What Makes a Better Minibinder for an SGNH Hydrolase-Type Esterase

The target is the SGNH hydrolase-type esterase domain-containing protein of Methylophaga aminisulfidivorans.

Target sequence: MSLIKTRQLKMTVLCVITVCLVACNNDKVDDKFSLSDDAVILALGDSLTYGTGAPKTESYPAILENLTGHQVINAGIPGEISQDGLQRLPKLLEEYQPTLVILCHGANDLIRRLDTKALEQNLSNMIDLIRQSGAEVLLVSVPELKFTLNNSPVYASVADKKSVRLEDDIIQIVESSLKSDLIHPNAQGYKLIAEEIADWIHYN

Starting binder: MPDLTPAEIAHIRKFFARALQVNGGDQEAAIDMFLEELRDFHRDGGDPDVPFAQKFDPEDPADVAALRALLKRLAQ

Predicted structure:
Amino acid sequence: MSLIKTRQLKMTVLCVITVCLVACNNDKVDDKFSLSDDAVILALGDSLTYGTGAPKTESYPAILENLTGHQVINAGIPGEISQDGLQRLPKLLEEYQPTLVILCHGANDLIRRLDTKALEQNLSNMIDLIRQSGAEVLLVSVPELKFTLNNSPVYASVADKKSVRLEDDIIQIVESSLKSDLIHPNAQGYKLIAEEIADWIHYN
Amino acid sequence: MPDLTPAEIAHIRKFFARALQVNGGDQEAAIDMFLEELRDFHRDGGDPDVPFAQKFDPEDPADVAALRALLKRLAQ
Repeated sequence: MSLIKTRQLKMTVLCVITVCLVACNNDKVDDKFSLSDDAVILALGDSLTYGTGAPKTESYPAILENLTGHQVINAGIPGEISQDGLQRLPKLLEEYQPTLVILCHGANDLIRRLDTKALEQNLSNMIDLIRQSGAEVLLVSVPELKFTLNNSPVYASVADKKSVRLEDDIIQIVESSLKSDLIHPNAQGYKLIAEEIADWIHYN
Repeated sequence: MPDLTPAEIAHIRKFFARALQVNGGDQEAAIDMFLEELRDFHRDGGDPDVPFAQKFDPEDPADVAALRALLKRLAQ
């Protein structure tokens, strides 16, 4: 059983009664990406991107490709730290020329307790390279391995400083029934992740 | 050994199982990771959502020994 985050429920009871019938749709900021029909999406990351714990065809990049109809390049390398992801990114941008990069990286930095300021800088540098190539970026939060399973504050900090769109909730809400082991999603968990990411993309 | 509720034992078990997995089943590495997180927890001022961690002082050798013994039992 997954928890579905109820969008704006706290505010809806009071504000929606007054505005719901006419102006509710006008109050939302459109955060979605508009992609051309031939757009390429690059999924950059580690084991969560690679699809560890599920068949390759049921990784989130493969499912995202099926959901959106856009080519999605799976550039996940299990065990990779953010510094190595940063180093290989220029070649990936050149080779695939993506219009959107899904940046889901840093889990191994956090697990290994590497310097979080270095992680912040590596993510920021990746975002800069992506934008310089002409692509857009969706940053995806990664949880810390702590007694409380919460996303690392690094991702919100980077998203604020770089003014990038942030998917902040999906990985921490993957329940144990949606995992293949104690930390990796199963195929159903990867489907949930792909569906939440697909919600950031306008269908054309 | 502090008195632990079933929910607290479940929380300890869940974190320790994850620590074992990311350390390739190495019990001592997983115990070290648990103790490092306990030290970080206390250094950061604690969290009311983690009541078990407030019951163990990471600088008290008796508490550390009790926690090590519990974690070894949970690994069996």

Every structure here is modelled, and every verdict on binding is a prediction drawn from those models rather than a measurement.

Q: Should I prioritize F15Y/A17R/F34H when choosing which binders to make?

A: No, predicted binding falls, so the starting design remains the incumbent. The binder's Y15 keeps phenylalanine's contacts with target L145, K146 and F147 and adds a hydrogen bond to the L145 backbone. Binder positions 17 and 34 still touch target L182 and F147, respectively. The contacts don't explain the drop, though burying more polar side chains may carry a cost.

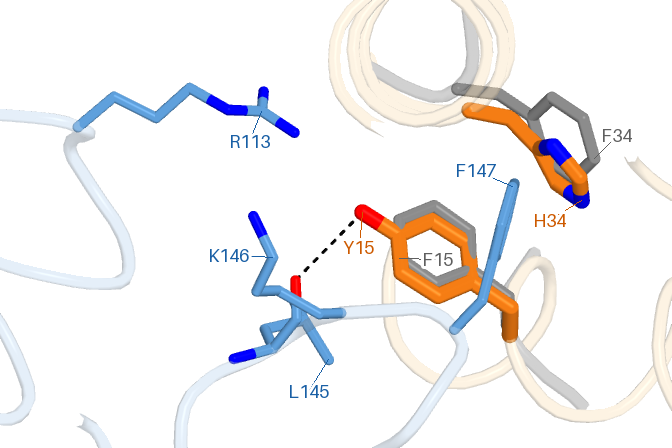
F15Y and F34H near target L145, K146 and F147, with old side chains gray, new ones orange and target residues blue. In every panel, a dashed line is a polar contact in that particular model; only those that persist from model to model count as bonds in the text.

Q: Could you tell me whether M33R/L38Y improves affinity for the target?

A: No, predicted affinity drops steeply, and the model cannot place the binder reliably. In the incumbent's second helix, M33 grazes target I111, R113 and L145, while L38 rests against target F147. Arginine may be repelled by R113, or tyrosine may crowd F147.

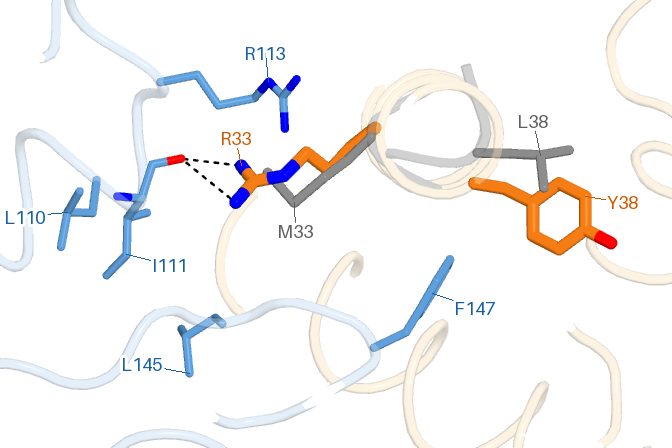
M33R and L38Y near target I111, R113, L145 and F147.

Q: Is the F15A/L38K/D47A/F52I candidate worth pursuing?

A: No, it is predicted to bind far worse, with no dependable docking. The incumbent's F15, L38 and F52 all touch target F147, while its D47 only brushes target T148. Shrinking the aromatic side chains and introducing a charge plausibly spoils the greasy pocket around F147.

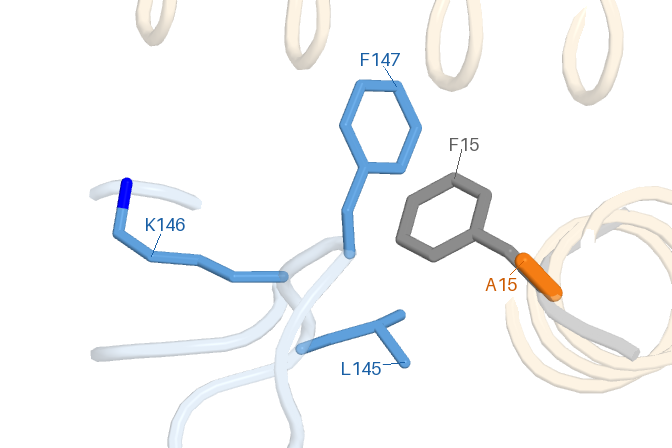
F15A laid onto the earlier design's pose, beside target L145, K146 and F147.

Q: Should E36Y/D40I/F52I/A53M be a priority?

A: No, predicted binding falls sharply and the placement is uncertain. The incumbent's E36 lies against target R113, and its D40 forms a salt bridge with that arginine. This candidate removes both acids while reshaping loop positions 52 and 53 beside target F147, so either region could be responsible.

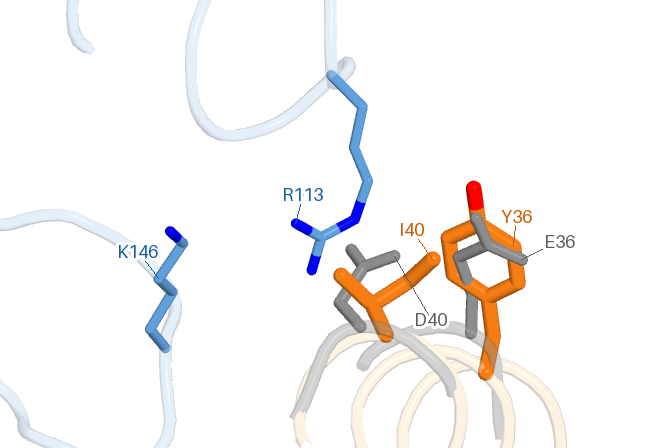
E36Y and D40I near target R113 and K146.

Q: Does E36Y/E37I/D47Y/F52V improve affinity?

A: No, modelled affinity is much lower, and no trustworthy complex emerges. The incumbent's E37 forms salt bridges with target R113 and K146 and a hydrogen bond to the F147 backbone. Isoleucine's side chain can do neither, a plausible loss, though the accompanying changes may also contribute.

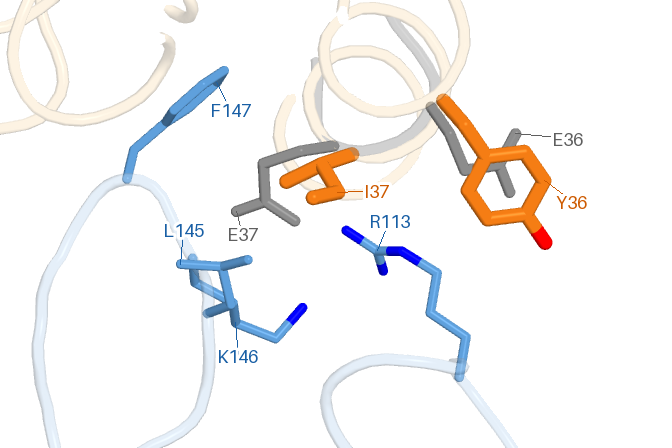
E37I and E36Y laid onto the earlier design's pose, beside target R113, K146 and F147.

Q: Is F15I/V22M/E37V worth pursuing for binding?

A: No, it is expected to bind worse. The binder's V37 touches target L145, K146 and F147 but lacks glutamate's salt bridges and hydrogen bond. Binder I15 trades target K146 for L149, and M22 keeps valine's partners, target I111 and L145. The lost polar bonds probably outweigh small gains elsewhere.

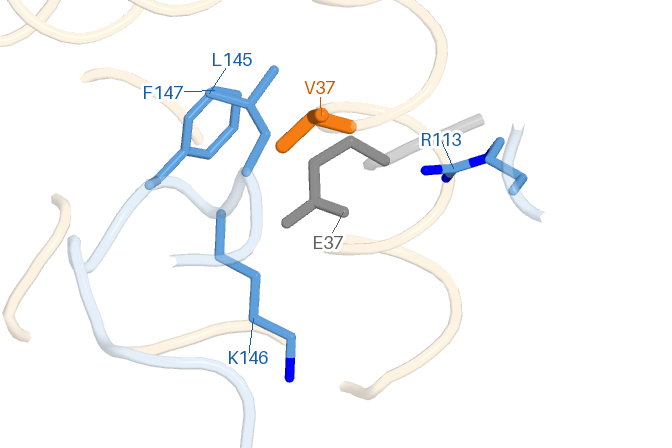
E37V among target R113, L145, K146 and F147.

Q: Should I prioritize F15W/L38H/D40N/F52L?

A: No, predicted binding falls a long way, leaving the binder's position unresolved. The changes at 15, 38 and 52 alter the size or polarity of the lining around target F147, while D40N removes a charge that pairs with target R113. Their effects cannot be separated.

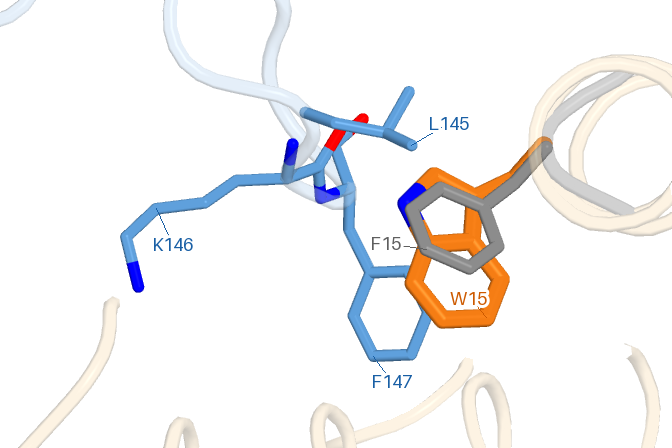
F15W laid onto the earlier design's pose, beside target L145, K146 and F147.

Q: Could you tell me whether H11Y/D40S/V50I/A53G raises affinity?

A: No, computed affinity drops. The binder's Y11 preserves histidine's hydrogen bond to the target F147 backbone, and I50 reaches target T148 as well as F147. However, binder S40 loses the salt bridge to target R113, and G53 loses touch with F147. Those losses may account for the decline.

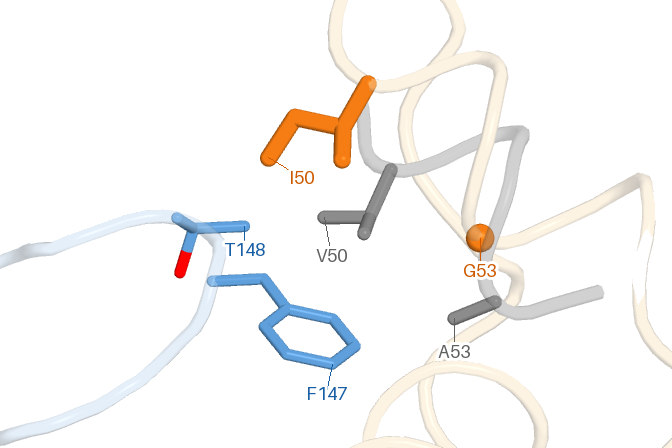
V50I and A53G near target F147 and T148.

Q: Is Q21R/E36F/A53M worth pursuing?

A: No, it is predicted to bind much worse, without a convincing bound arrangement. The incumbent's Q21, in the first helix, hydrogen-bonds to target D181 and the L182 backbone. Arginine might suit an aspartate by charge yet be too long here. The bulkier binder residues beside target R113 and F147 are also suspects.

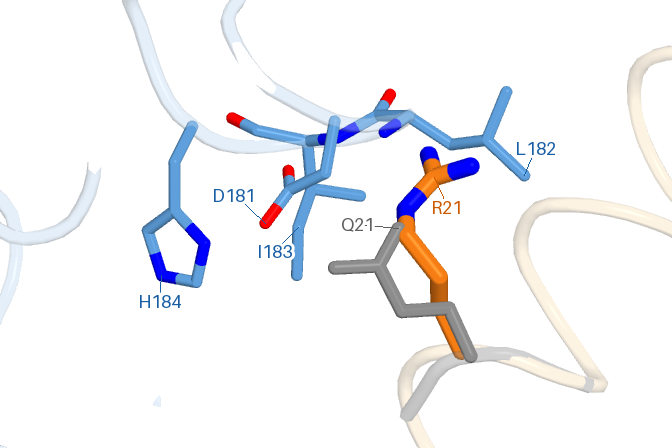
Q21R laid onto the earlier design's pose, beside target D181, L182 and I183.

Q: Should I prioritize R18L/D32E/F41H?

A: Yes, predicted binding rises greatly, and this candidate becomes the incumbent. The binder's R18 lay against target L145 and I183, with its positive charge close to target K179. Leucine removes that likely repulsion and settles against the hydrophobic target residues L149 and L182. Binder H41 still touches target F147, and position 32 has no lasting contact either way. R18L is the likeliest cause, although it is not tested alone.

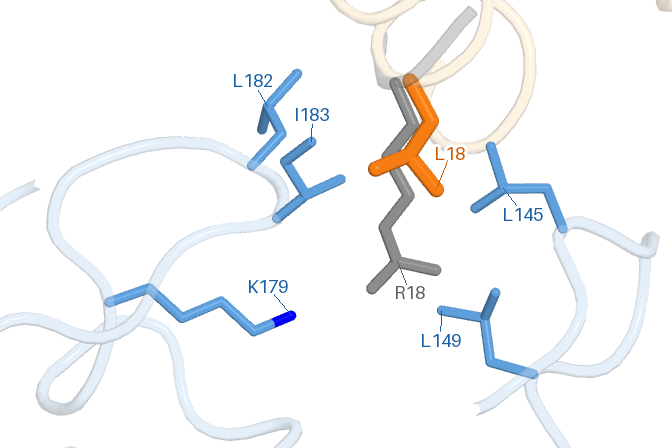
R18L among target L145, L149, K179, L182 and I183.

Q: Does K14Y/E59D improve affinity for the target?

A: Yes, predicted affinity improves, and both changes are carried forward. The binder's K14 had no stable partner, whereas Y14 lays its ring against target L149 and L182, apparently extending the hydrophobic contact beside binder L18. Binder position 59 stays out of contact, while D47 now rests on target T148.

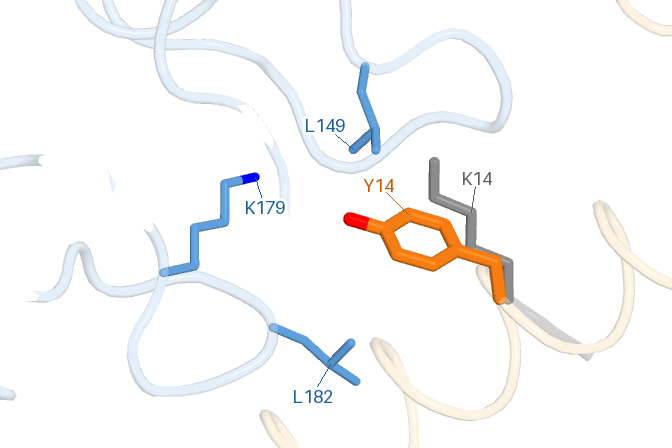
K14Y near target L149, K179 and L182.

Q: Is A19L/V22I/E36D/Q54P worth pursuing for binding?

A: Yes, it is expected to bind better and becomes the incumbent. The binder's L19 reaches target L145, which alanine did not, and I22 puts a larger side chain against target I111 and L145. Better filling of this greasy patch may explain the gain. It comes even though shortening binder E36 to aspartate gives up a salt bridge to target R113. Position 54 has no regular target contact before or after.

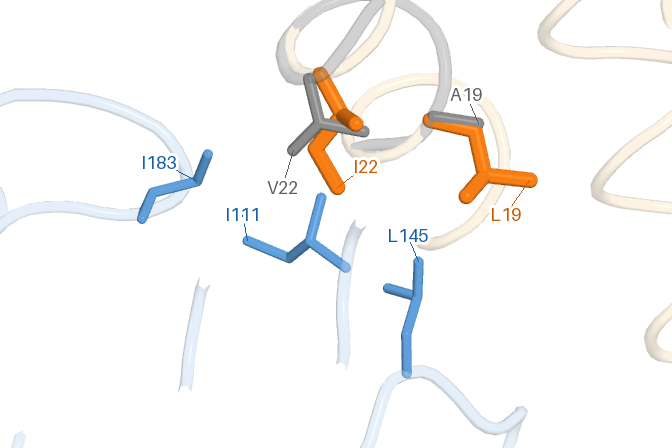
V22I and A19L near target I111, L145 and I183.

Q: Should I prioritize H11F/I22V/H41N/K72R?

A: No, predicted binding falls. The binder's F11 touches target F147 but cannot make histidine's hydrogen bond to its backbone. The smaller V22 and N41 keep their target partners, with V22 adding I183, and position 72 stays out of contact. Target K146 swaps its salt bridge from binder D44 to D40. The missing hydrogen bond is one plausible cause, and looser packing another.

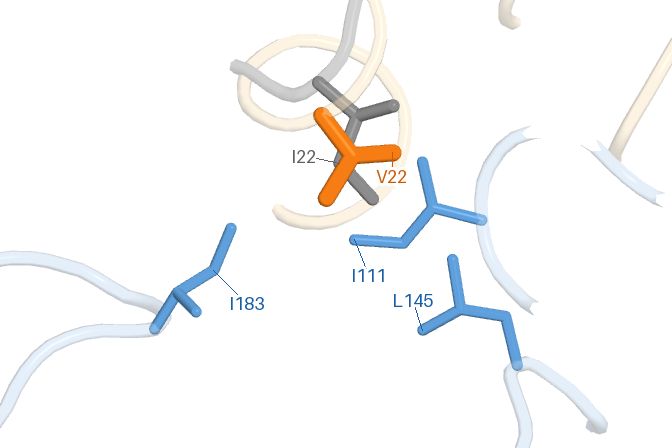
I22V near target I111, L145 and I183.

Q: Could you tell me whether H11E/L18Q/L38Q/D40E improves affinity?

A: No, modelled affinity drops heavily. The binder's E11 loses its hold on target F147, and Q38 sets a polar group against that residue. Binder Q18 gains a hydrogen bond to the target L182 backbone but loses L149. Binder E40 pairs with both target R113 and K146, while D44 lets go of K146. New polar bonds seem a poor exchange for hydrophobic packing here.

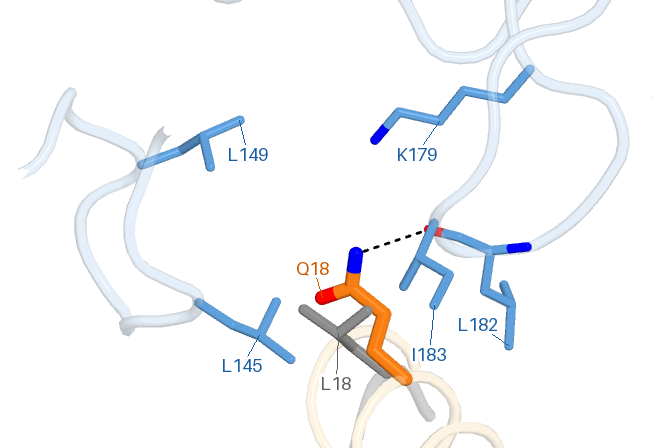
L18Q among target L145, L149, L182 and I183.

Q: Is Q21F/E37W worth pursuing?

A: No, it is predicted to bind far worse. Both rings lie against the target, but binder position 21 forfeits its hydrogen bonds to target D181 and the L182 backbone. Position 37 loses its salt bridge to target K146 and its hydrogen bond to the F147 backbone. Bulk appears unable to replace these bonds, and neighboring contacts loosen too.

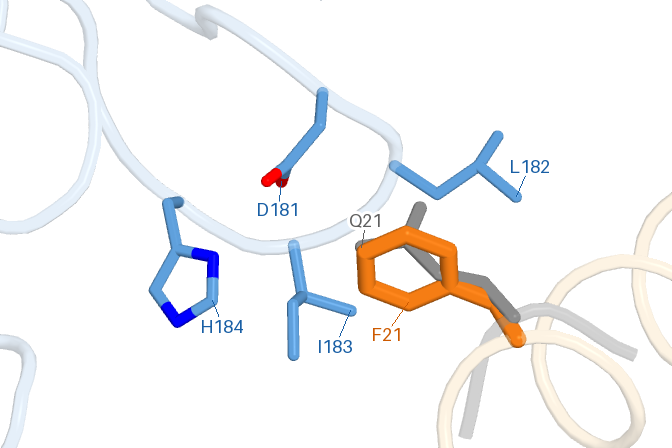
Q21F near target D181, L182 and I183.

Q: Should I prioritize L19V/D36E?

A: There is no particular reason to; predicted binding is about the same, and the incumbent stays. The binder's V19 still touches target L145, and E36 restores a salt bridge to target R113, as does E37. Either these differences matter little, or a loss in packing offsets the better charge pairing.

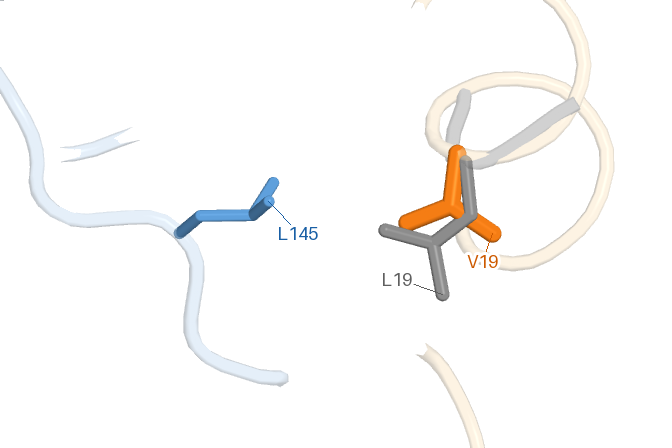
L19V beside target L145.

Q: Does Y14E/L19V/H41Y/D59E improve affinity?

A: No, predicted affinity drops. The binder's Y14 rested on target L182, whereas E14 finds no lasting partner. Binder V19 and Y41 keep touching target L145 and F147, respectively, and position 59 remains out of contact. Losing the ring at 14 is a likely cause, consistent with the gain when it arrived, though other changes accompany it both times.

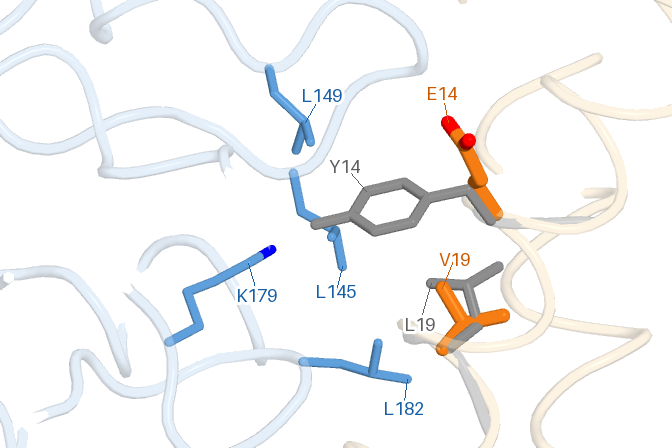
Y14E and L19V near target L145, L149 and L182.

The best design overall carries R18L/D32E/F41H, K14Y/E59D and A19L/V22I/E36D/Q54P. It is predicted to bind far better than the start, with a confidently modelled interface.

Final binder: MPDLTPAEIAHIRYFFALLLQINGGDQEAAIEMFLDELRDHHRDGGDPDVPFAPKFDPDDPADVAALRALLKRLAQ

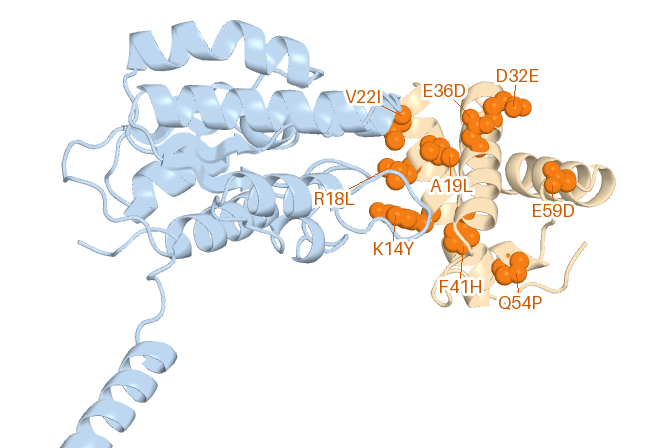
The whole final complex, with the target pale blue, the binder pale orange and side chains that differ from the start as orange spheres.

The predictions favor a snug, mostly hydrophobic pocket for target F147, lined by binder F15, F34, L38, V50 and F52, with histidine accepted at 41. They also favor covering target I111, L145, L149, L182 and I183 from the first helix, using an aromatic ring at 14, leucine at 18, leucine or perhaps valine at 19, and isoleucine at 22.

Around that core, the favored designs keep specific polar bonds: binder H11 and E37 to the target F147 backbone, Q21 to target D181 and the L182 backbone, and acids at 37, 40 and 44 facing target K146 and R113. Binder position 36 appears to tolerate either acid.

The predictions argue against a positive charge at binder position 18 near target K179, polar or bulky replacements for L38, and trading Q21 or E37 for side chains that only add packing. Because every candidate combines changes, these preferences for individual positions remain inferences.